Editing a minibinder against a thioredoxin domain-containing protein

Target, a thioredoxin domain-containing protein: MKKITSPAEFQVSIQSSNLIVAVFKADWCSDCKFIDPFMPEVEAKYEGRLTLIEVDVDQVGDVSQEQNILGIPSFVAYTDGRELVRFVNKLRKSREEIEDFLNKALDVYHTLHDTPETRDTL

Starting binder, 74 residues: NFNVEIMDEFFDITEEYYKKIYDSEEDLEDEKEFEIDGERFRVEFEADKEELEAELYDIEDDENPLMSLIMKLR

Folding the sequences together gives this model.
Amino acid sequence: MKKITSPAEFQVSIQSSNLIVAVFKADWCSDCKFIDPFMPEVEAKYEGRLTLIEVDVDQVGDVSQEQNILGIPSFVAYTDGRELVRFVNKLRKSREEIEDFLNKALDVYHTLHDTPETRDTL
Amino acid sequence: NFNVEIMDEFFDITEEYYKKIYDSEEDLEDEKEFEIDGERFRVEFEADKEELEAELYDIEDDENPLMSLIMKLR
């Protein structure tokens, strides 16, 4: 998973026309450590359909504050510099819930970018 | 108790509302409630001519959305 190292890098990453899902997390976060063992498999499953990026809330300026991240780990989907959907709550997130969120984010992304002539090939 | 069924219902309700308002040029505010397995939830909608925003809440929690969704209009 690509680690974002600056606010500028974050802004550049979310400007992509691809579906970008940011994972907001921290090294001290036990719920973040809960997902770490399976997130590589989730990333591999969605390779070519979306891109996961990692944002450490302590190390990347005030990005998490500016994005109104209320708890970690949080998942926020972006395309074209705009937020599409976020998965935030106070509870620990299971693999099943994370994958369902990613599937829903893909559905939203395709609805917004889907025209018959331009979406078939990229 | 948040789960996949609640997430699916949230997206279904939001898609229904999106289709209903797709051609509207008005600023809109609305809400809808649903229940799964005895737990009640509220979806709050805000829309302008550019986008629909939906937020999912536990019925008794006004401060912390469980999920939010933004769908582009036009």

The target's site comprises a strand from Arg82 to Phe87, a loop from Val88 to Lys90, and a helical surface from Glu96 to Leu112. The starting binder pairs its fourth strand with the target's strand and lays its first helix against the helical surface.

Nothing here is measured in an experiment: structures and binding effects alike are computational predictions. Each design is made from, and compared with, the current lead, which at first is the starting binder.

Design 1. V4K replaces a binder helix valine that rests against target Glu96, Glu97 and Asp100, and N64W replaces a loop asparagine with no lasting target contact. Would this pair hurt the binder's grip? Result: Yes, it is predicted to weaken binding, and the starting binder stays. Of those three acidic residues, the new lysine touches only Asp100, while the tryptophan just grazes target Leu70. Lost packing may outweigh any charge attraction, though the edits are not separated.

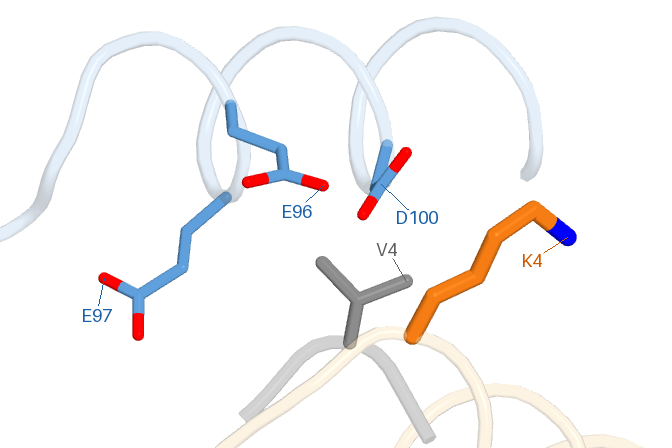
V4K beside target Glu96, Glu97 and Asp100, with the old side chain gray, the new one orange and target residues blue. Throughout, dashed lines are the polar contacts of just the one model drawn; the discussion ignores those that don't recur across predictions.

Design 2. F2M and M71I alter binder residues with no steady hold on the target. L66M alters a strand leucine that touches target Asn89 and shares a backbone hydrogen bond with Val88. Does this design bind better or worse than the current lead? Result: Neither; predicted binding is about the same, and the edits are dropped. Binder Met2 reaches target Phe87 and Glu97, and binder Met66 trades packing against target Asn89 for a backbone bond. The new contacts bring no evident gain.

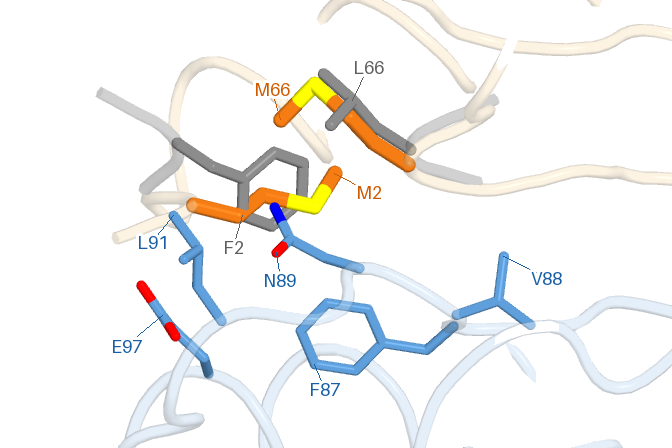
L66M and F2M with target Phe87, Val88, Asn89 and Glu97.

Design 3. D8Q replaces a binder helix aspartate that forms a salt bridge with target Lys104 but sits near the like-charged Asp100. Is that bad news for binding? Result: Yes, predicted binding is far worse, so the aspartate stays. The glutamine hydrogen-bonds to target Asp100, but the salt bridge disappears, as does binder Leu66's backbone bond to target Val88. The bridge is probably worth more than relief from repulsion.

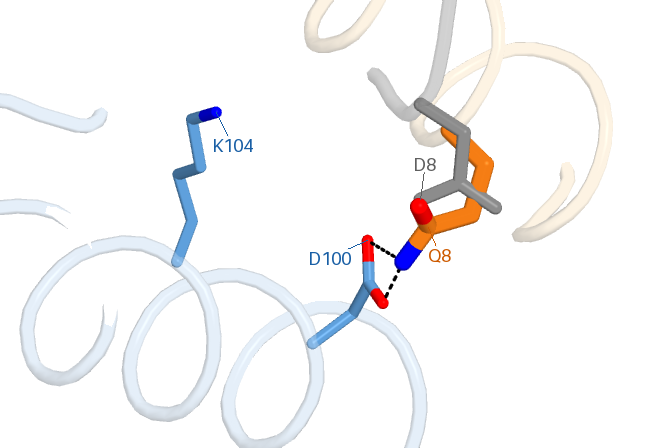
D8Q with target Asp100 and Lys104.

Design 4. V4N changes the binder valine lying against target Glu96, Glu97 and Asp100, N64Q the unengaged loop asparagine, and L69Y a strand leucine touching target Val85 and Val108. Does the binder now bind more or less avidly? Result: Far less avidly, the prediction suggests, and the current lead stands. No reliable bound arrangement emerges. Added polarity at binder position 4 or crowding at 69 could be responsible.

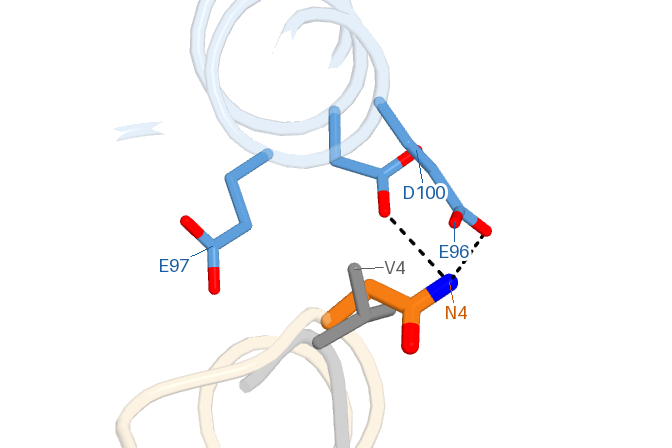
V4N with target Glu96, Glu97 and Asp100.

Design 5. M7V shortens a binder helix methionine nestled against target Phe87, Asp100 and Phe101. L66I and S68Q change strand residues whose backbones bond to target Val88 and Arg86, respectively. Should I expect binding to stay intact or change? Result: Expect a large change for the worse, so none is kept. The binder cannot be placed with confidence. Valine may be too short to reach the aromatic rings, but the strand edits could also contribute.

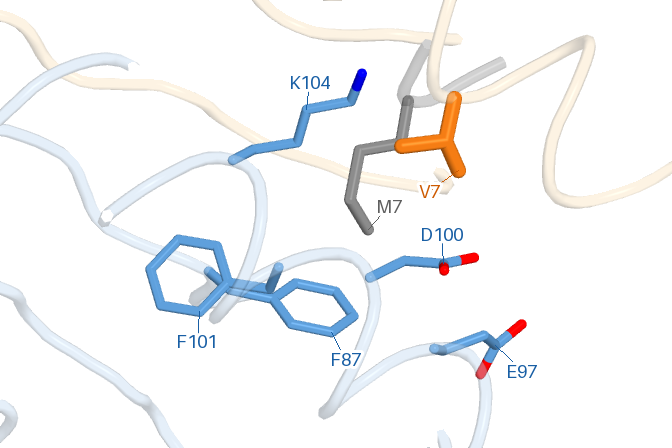
M7V with target Phe87, Asp100, Phe101 and Lys104.

Design 6. V4E replaces the binder valine beside the target's acidic patch, D8N the aspartate paired with target Lys104, and S68W the serine whose backbone bonds to target Arg86. Would these edits loosen the binder's grip? Result: Yes, predicted binding weakens greatly, and all are discarded. There is no trustworthy complex to inspect. Charge repulsion, a missing salt bridge and tryptophan's bulk are all plausible causes.

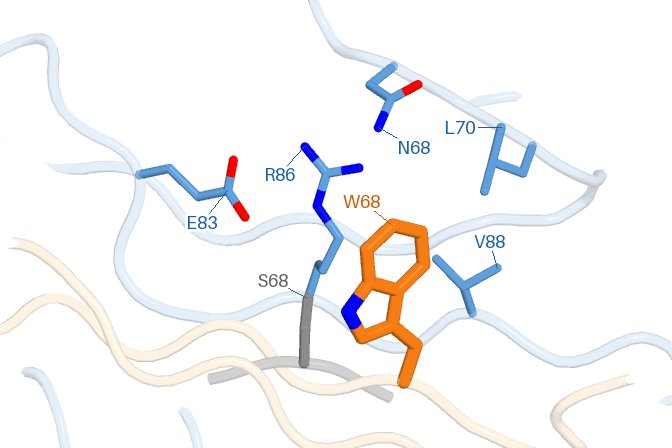
S68W with target Asn68, Leu70, Glu83, Arg86 and Val88.

Design 7. F45L changes a phenylalanine in the binder's second strand that has no regular contact with the target. If I order this design, should it bind better or worse? Result: Better; predicted binding improves, and it becomes the current lead. The leucine also stays off the target, but binder Leu66 gains a backbone bond to target Asn89. Repacking within the binder may position its pairing strand more favorably.

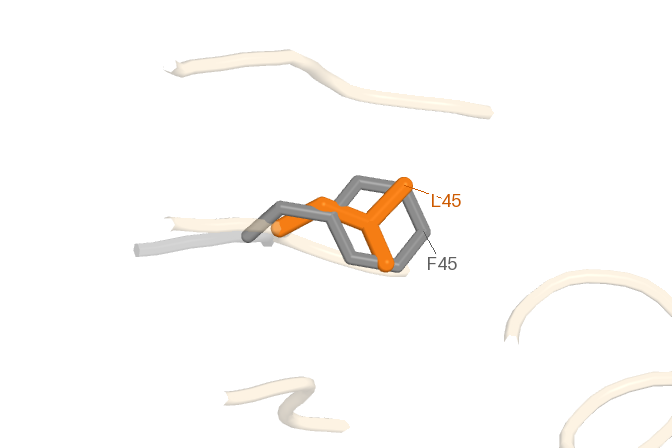
F45L, with no target residue close enough to be drawn.

Design 8. L66M replaces the binder leucine whose backbone now bonds to target Val88 and Asn89. K72P replaces a lysine farther along that strand, which only brushes target Arg82 and Leu112. May I ask whether this is bad news for binding? Result: No, the prediction is good news, and both edits join the current lead. The proline settles against target Arg82 and Leu112, while the methionine keeps the bond to Val88. Closer packing and removal of a positive charge near the arginine may help, although neither edit is tested alone.

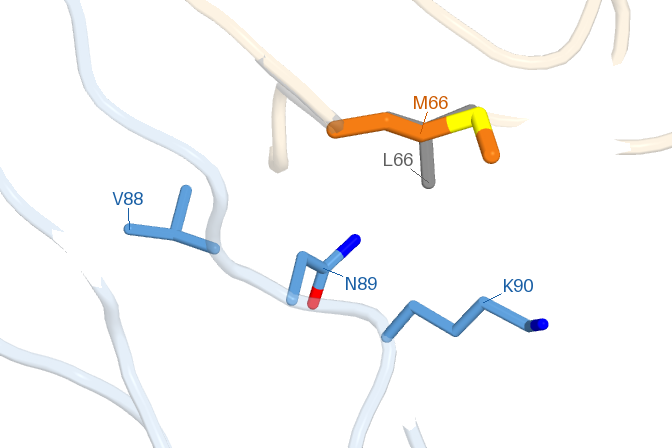
L66M with target Val88, Asn89 and Lys90.

Design 9. L69P replaces the binder's mid-strand leucine, which touches target Val85 and Val108. Afterward, is binding more or less avid? Result: Much less avid, as computed, so the leucine stays. The proline retains only target Val85, and the neighboring binder Ser68 loses its backbone bond to target Arg86. Binder Phe11 and Pro72 also lose some packing. Proline lacks an amide hydrogen and restricts the backbone, so it probably distorts the middle of the paired strand.

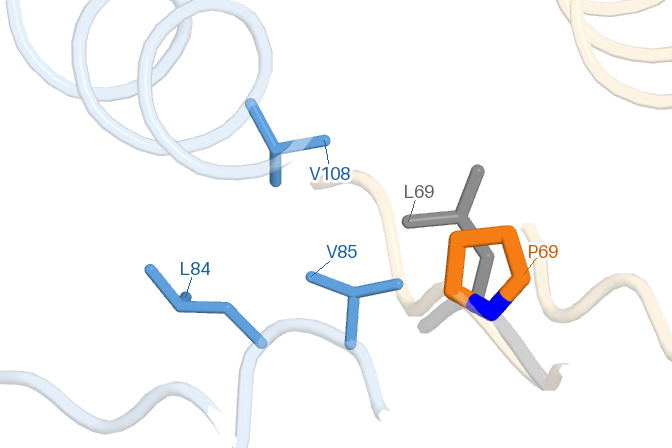
L69P with target Leu84, Val85 and Val108.

Design 10. V4I enlarges the binder valine at the target's acidic patch, P65I replaces a loop proline skimming target Val88 and Asn89, and M71F replaces a strand methionine now touching target Val108. Should these leave binding intact or change it? Result: Predicted binding stays roughly intact, and the current lead is unchanged. Binder Ile4 preserves valine's contacts, Ile65 leans on target Val88, and the phenylalanine spans target Val108, Thr111 and Leu112. These nonpolar replacements seem tolerated together, without a clear benefit.

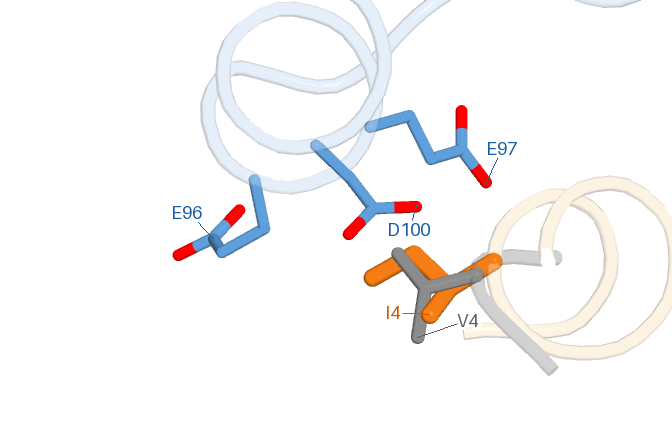
V4I with target Glu96, Glu97 and Asp100.

Design 11. Y22R replaces a binder helix tyrosine that touches and hydrogen-bonds to target Arg119. E55W changes a third-strand glutamate with no target partner, and P65I again replaces the proline near target Val88 and Asn89. Does this bind better or worse than the current lead? Result: Better, by prediction, and all three edits carry forward. Binder Arg22 and Trp55 make no steady target contact, and Ile65 makes only a glancing one. Binder Met71 gains target Thr111 and Leu112, while binder Leu69 eases away from target Val108. The benefit may be indirect; the contacts do not reveal which edit supplies it.

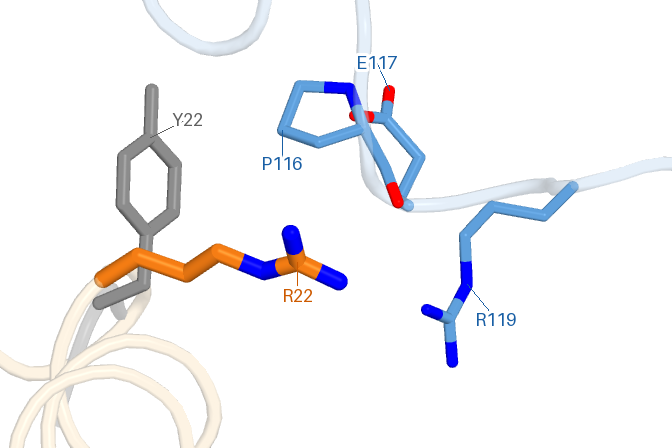
Y22R with target Pro116, Glu117 and Arg119.

Design 12. F11T replaces a binder helix phenylalanine lying across target Val85, Lys104 and Val108. R22M changes the unengaged arginine, and P72I the proline against target Arg82 and Leu112. Is this bad news for binding? Result: Yes, very bad news in the prediction, and the edits are dropped. No dependable binding arrangement is found. Losing the large aromatic side chain is a likely cause, though losing the proline may matter too.

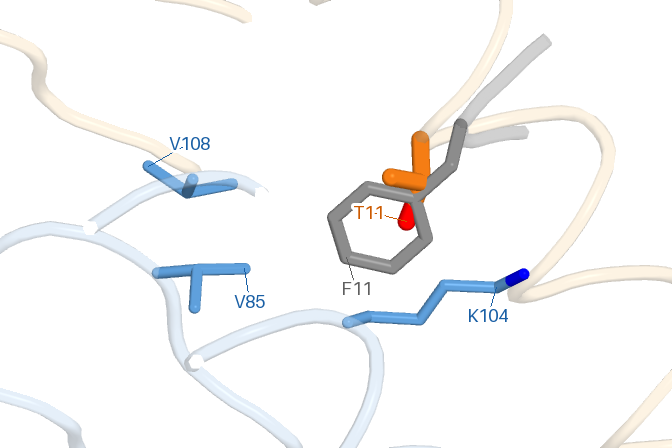
F11T with target Val85, Lys104 and Val108.

Design 13. N1E changes the binder's first residue, which hydrogen-bonds to target Glu96. F11L shrinks the phenylalanine covering target Val85, Lys104 and Val108, and L69D replaces a leucine now lightly touching target Leu84, Val85 and Val108. Does the binder hold on more or less avidly? Result: Far less avidly, as modelled, so the current lead remains. The binder's placement becomes uncertain. An aspartate among nonpolar side chains is probably costly, as may be a smaller residue at binder position 11 or another acid near target Glu96.

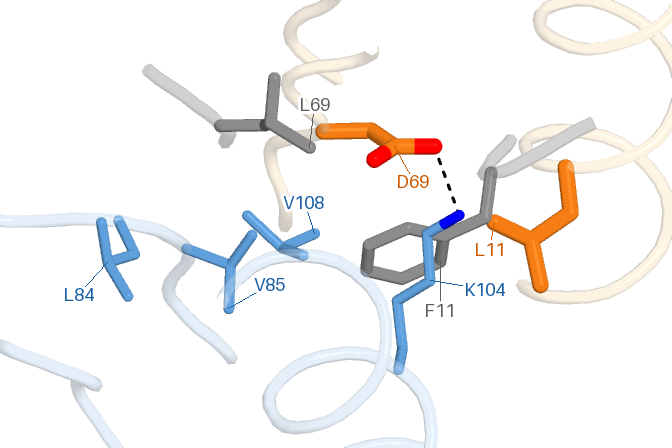
F11L and L69D with target Leu84, Val85, Lys104 and Val108.

Design 14. I70L changes a binder strand isoleucine whose backbone bonds to target Leu84. Should I expect binding to change? Result: No, expect it to stay about the same, and the isoleucine is retained. Leucine makes the same bond, and binder Asn64 gains a hydrogen bond to target Lys90. Because position 70 works through its backbone, a similar side chain probably serves equally well.

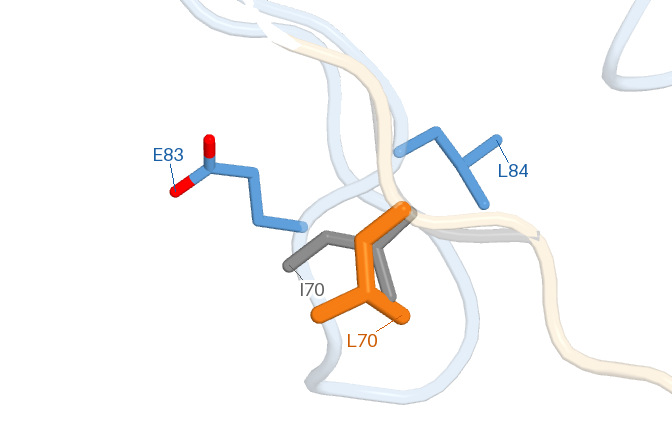
I70L with target Glu83 and Leu84.

Design 15. V4E, now alone, replaces the binder valine seated against target Glu96, Glu97 and Asp100. Would it hurt the binder's grip? Result: Yes, predicted binding weakens, and valine stays. The glutamate touches only target Asp100, although binder Asn64 gains a bond to target Lys90. Lysine loses the same contacts in design 1, suggesting that nonpolar packing matters here, beyond any charge repulsion.

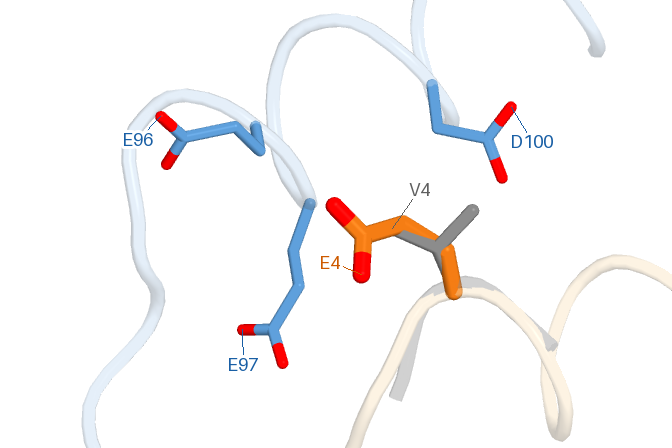
V4E with target Glu96, Glu97 and Asp100.

Design 16. D8A replaces the binder aspartate bridging to target Lys104, R22G the unengaged helix arginine, and D61K a loop aspartate bridging to target Lys90. Would this design bind better or worse if I ordered it? Result: Far worse; predicted binding drops sharply, and nothing is kept. None of the new residues holds the target, both salt bridges vanish, and binder Val4 and Met66 lose contacts. The missing bridges are the likely cause, consistent with design 3, though glycine may also destabilize the helix.

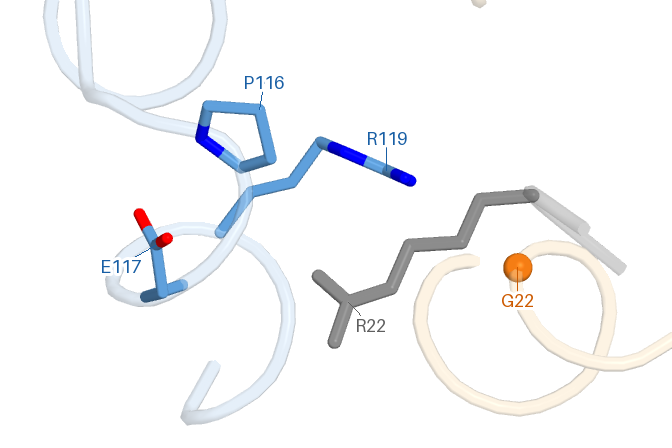
R22G with target Pro116, Glu117 and Arg119.

Design 17. R22E reverses the charge of the binder helix arginine that has no steady target partner. Is that bad news for binding? Result: Neither good nor bad; predicted binding is about the same, and arginine stays. Glutamate finds no partner either, and binder Met71 loses touch with target Leu112. Positive charge at position 22 therefore seems unlikely to explain the gain in design 11.

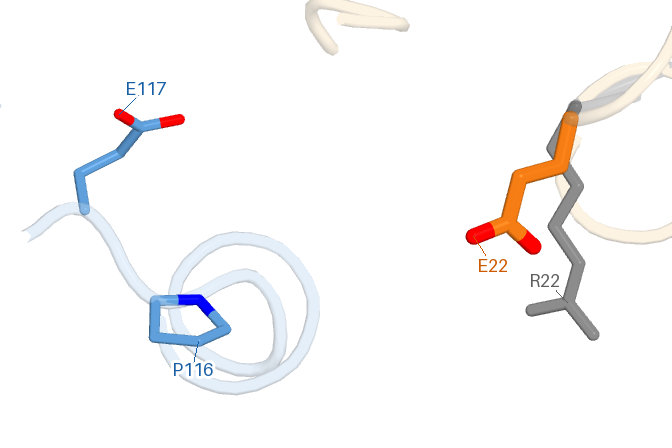
R22E with target Pro116 and Glu117.

The best overall is design 11, which carries Y22R, F45L, E55W, P65I, L66M and K72P. It is predicted to bind far better than the starting binder, with a confidently modelled interface.

Final binder: NFNVEIMDEFFDITEEYYKKIRDSEEDLEDEKEFEIDGERFRVELEADKEELEAWLYDIEDDENIMMSLIMPLR

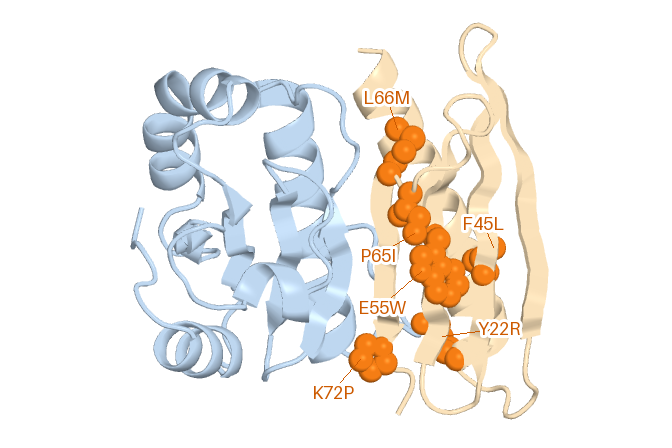
The whole final complex, with the target pale blue, the binder pale orange and side chains that differ from the start as orange spheres.

What does this target want from a binder? Along the binder's first helix, the predictions favor a branched nonpolar residue at position 4, against target Glu96, Glu97 and Asp100, and an aspartate at 8 to pair with target Lys104. They also favor keeping large nonpolar side chains at 7, against target Phe87 and Phe101, and at 11, against target Val85 and Val108, plus a loop acid at 61 for target Lys90. The evidence for those three comes only from combined edits.

Along the binder's fourth strand, the predictions favor backbone pairing from positions 66, 68 and 70 to target Val88, Arg86 and Leu84. Nonpolar side chains at 67, 69 and 71 accompany that pairing, and binder Pro72 rests against target Arg82 and Leu112. Edits outside the interface, such as F45L, can also improve predicted binding. The predictions argue against charge at binder position 4, neutralizing position 8 and proline at 69, and, less certainly, against shrinking 7 or 11 or placing a bulky or charged residue at 69.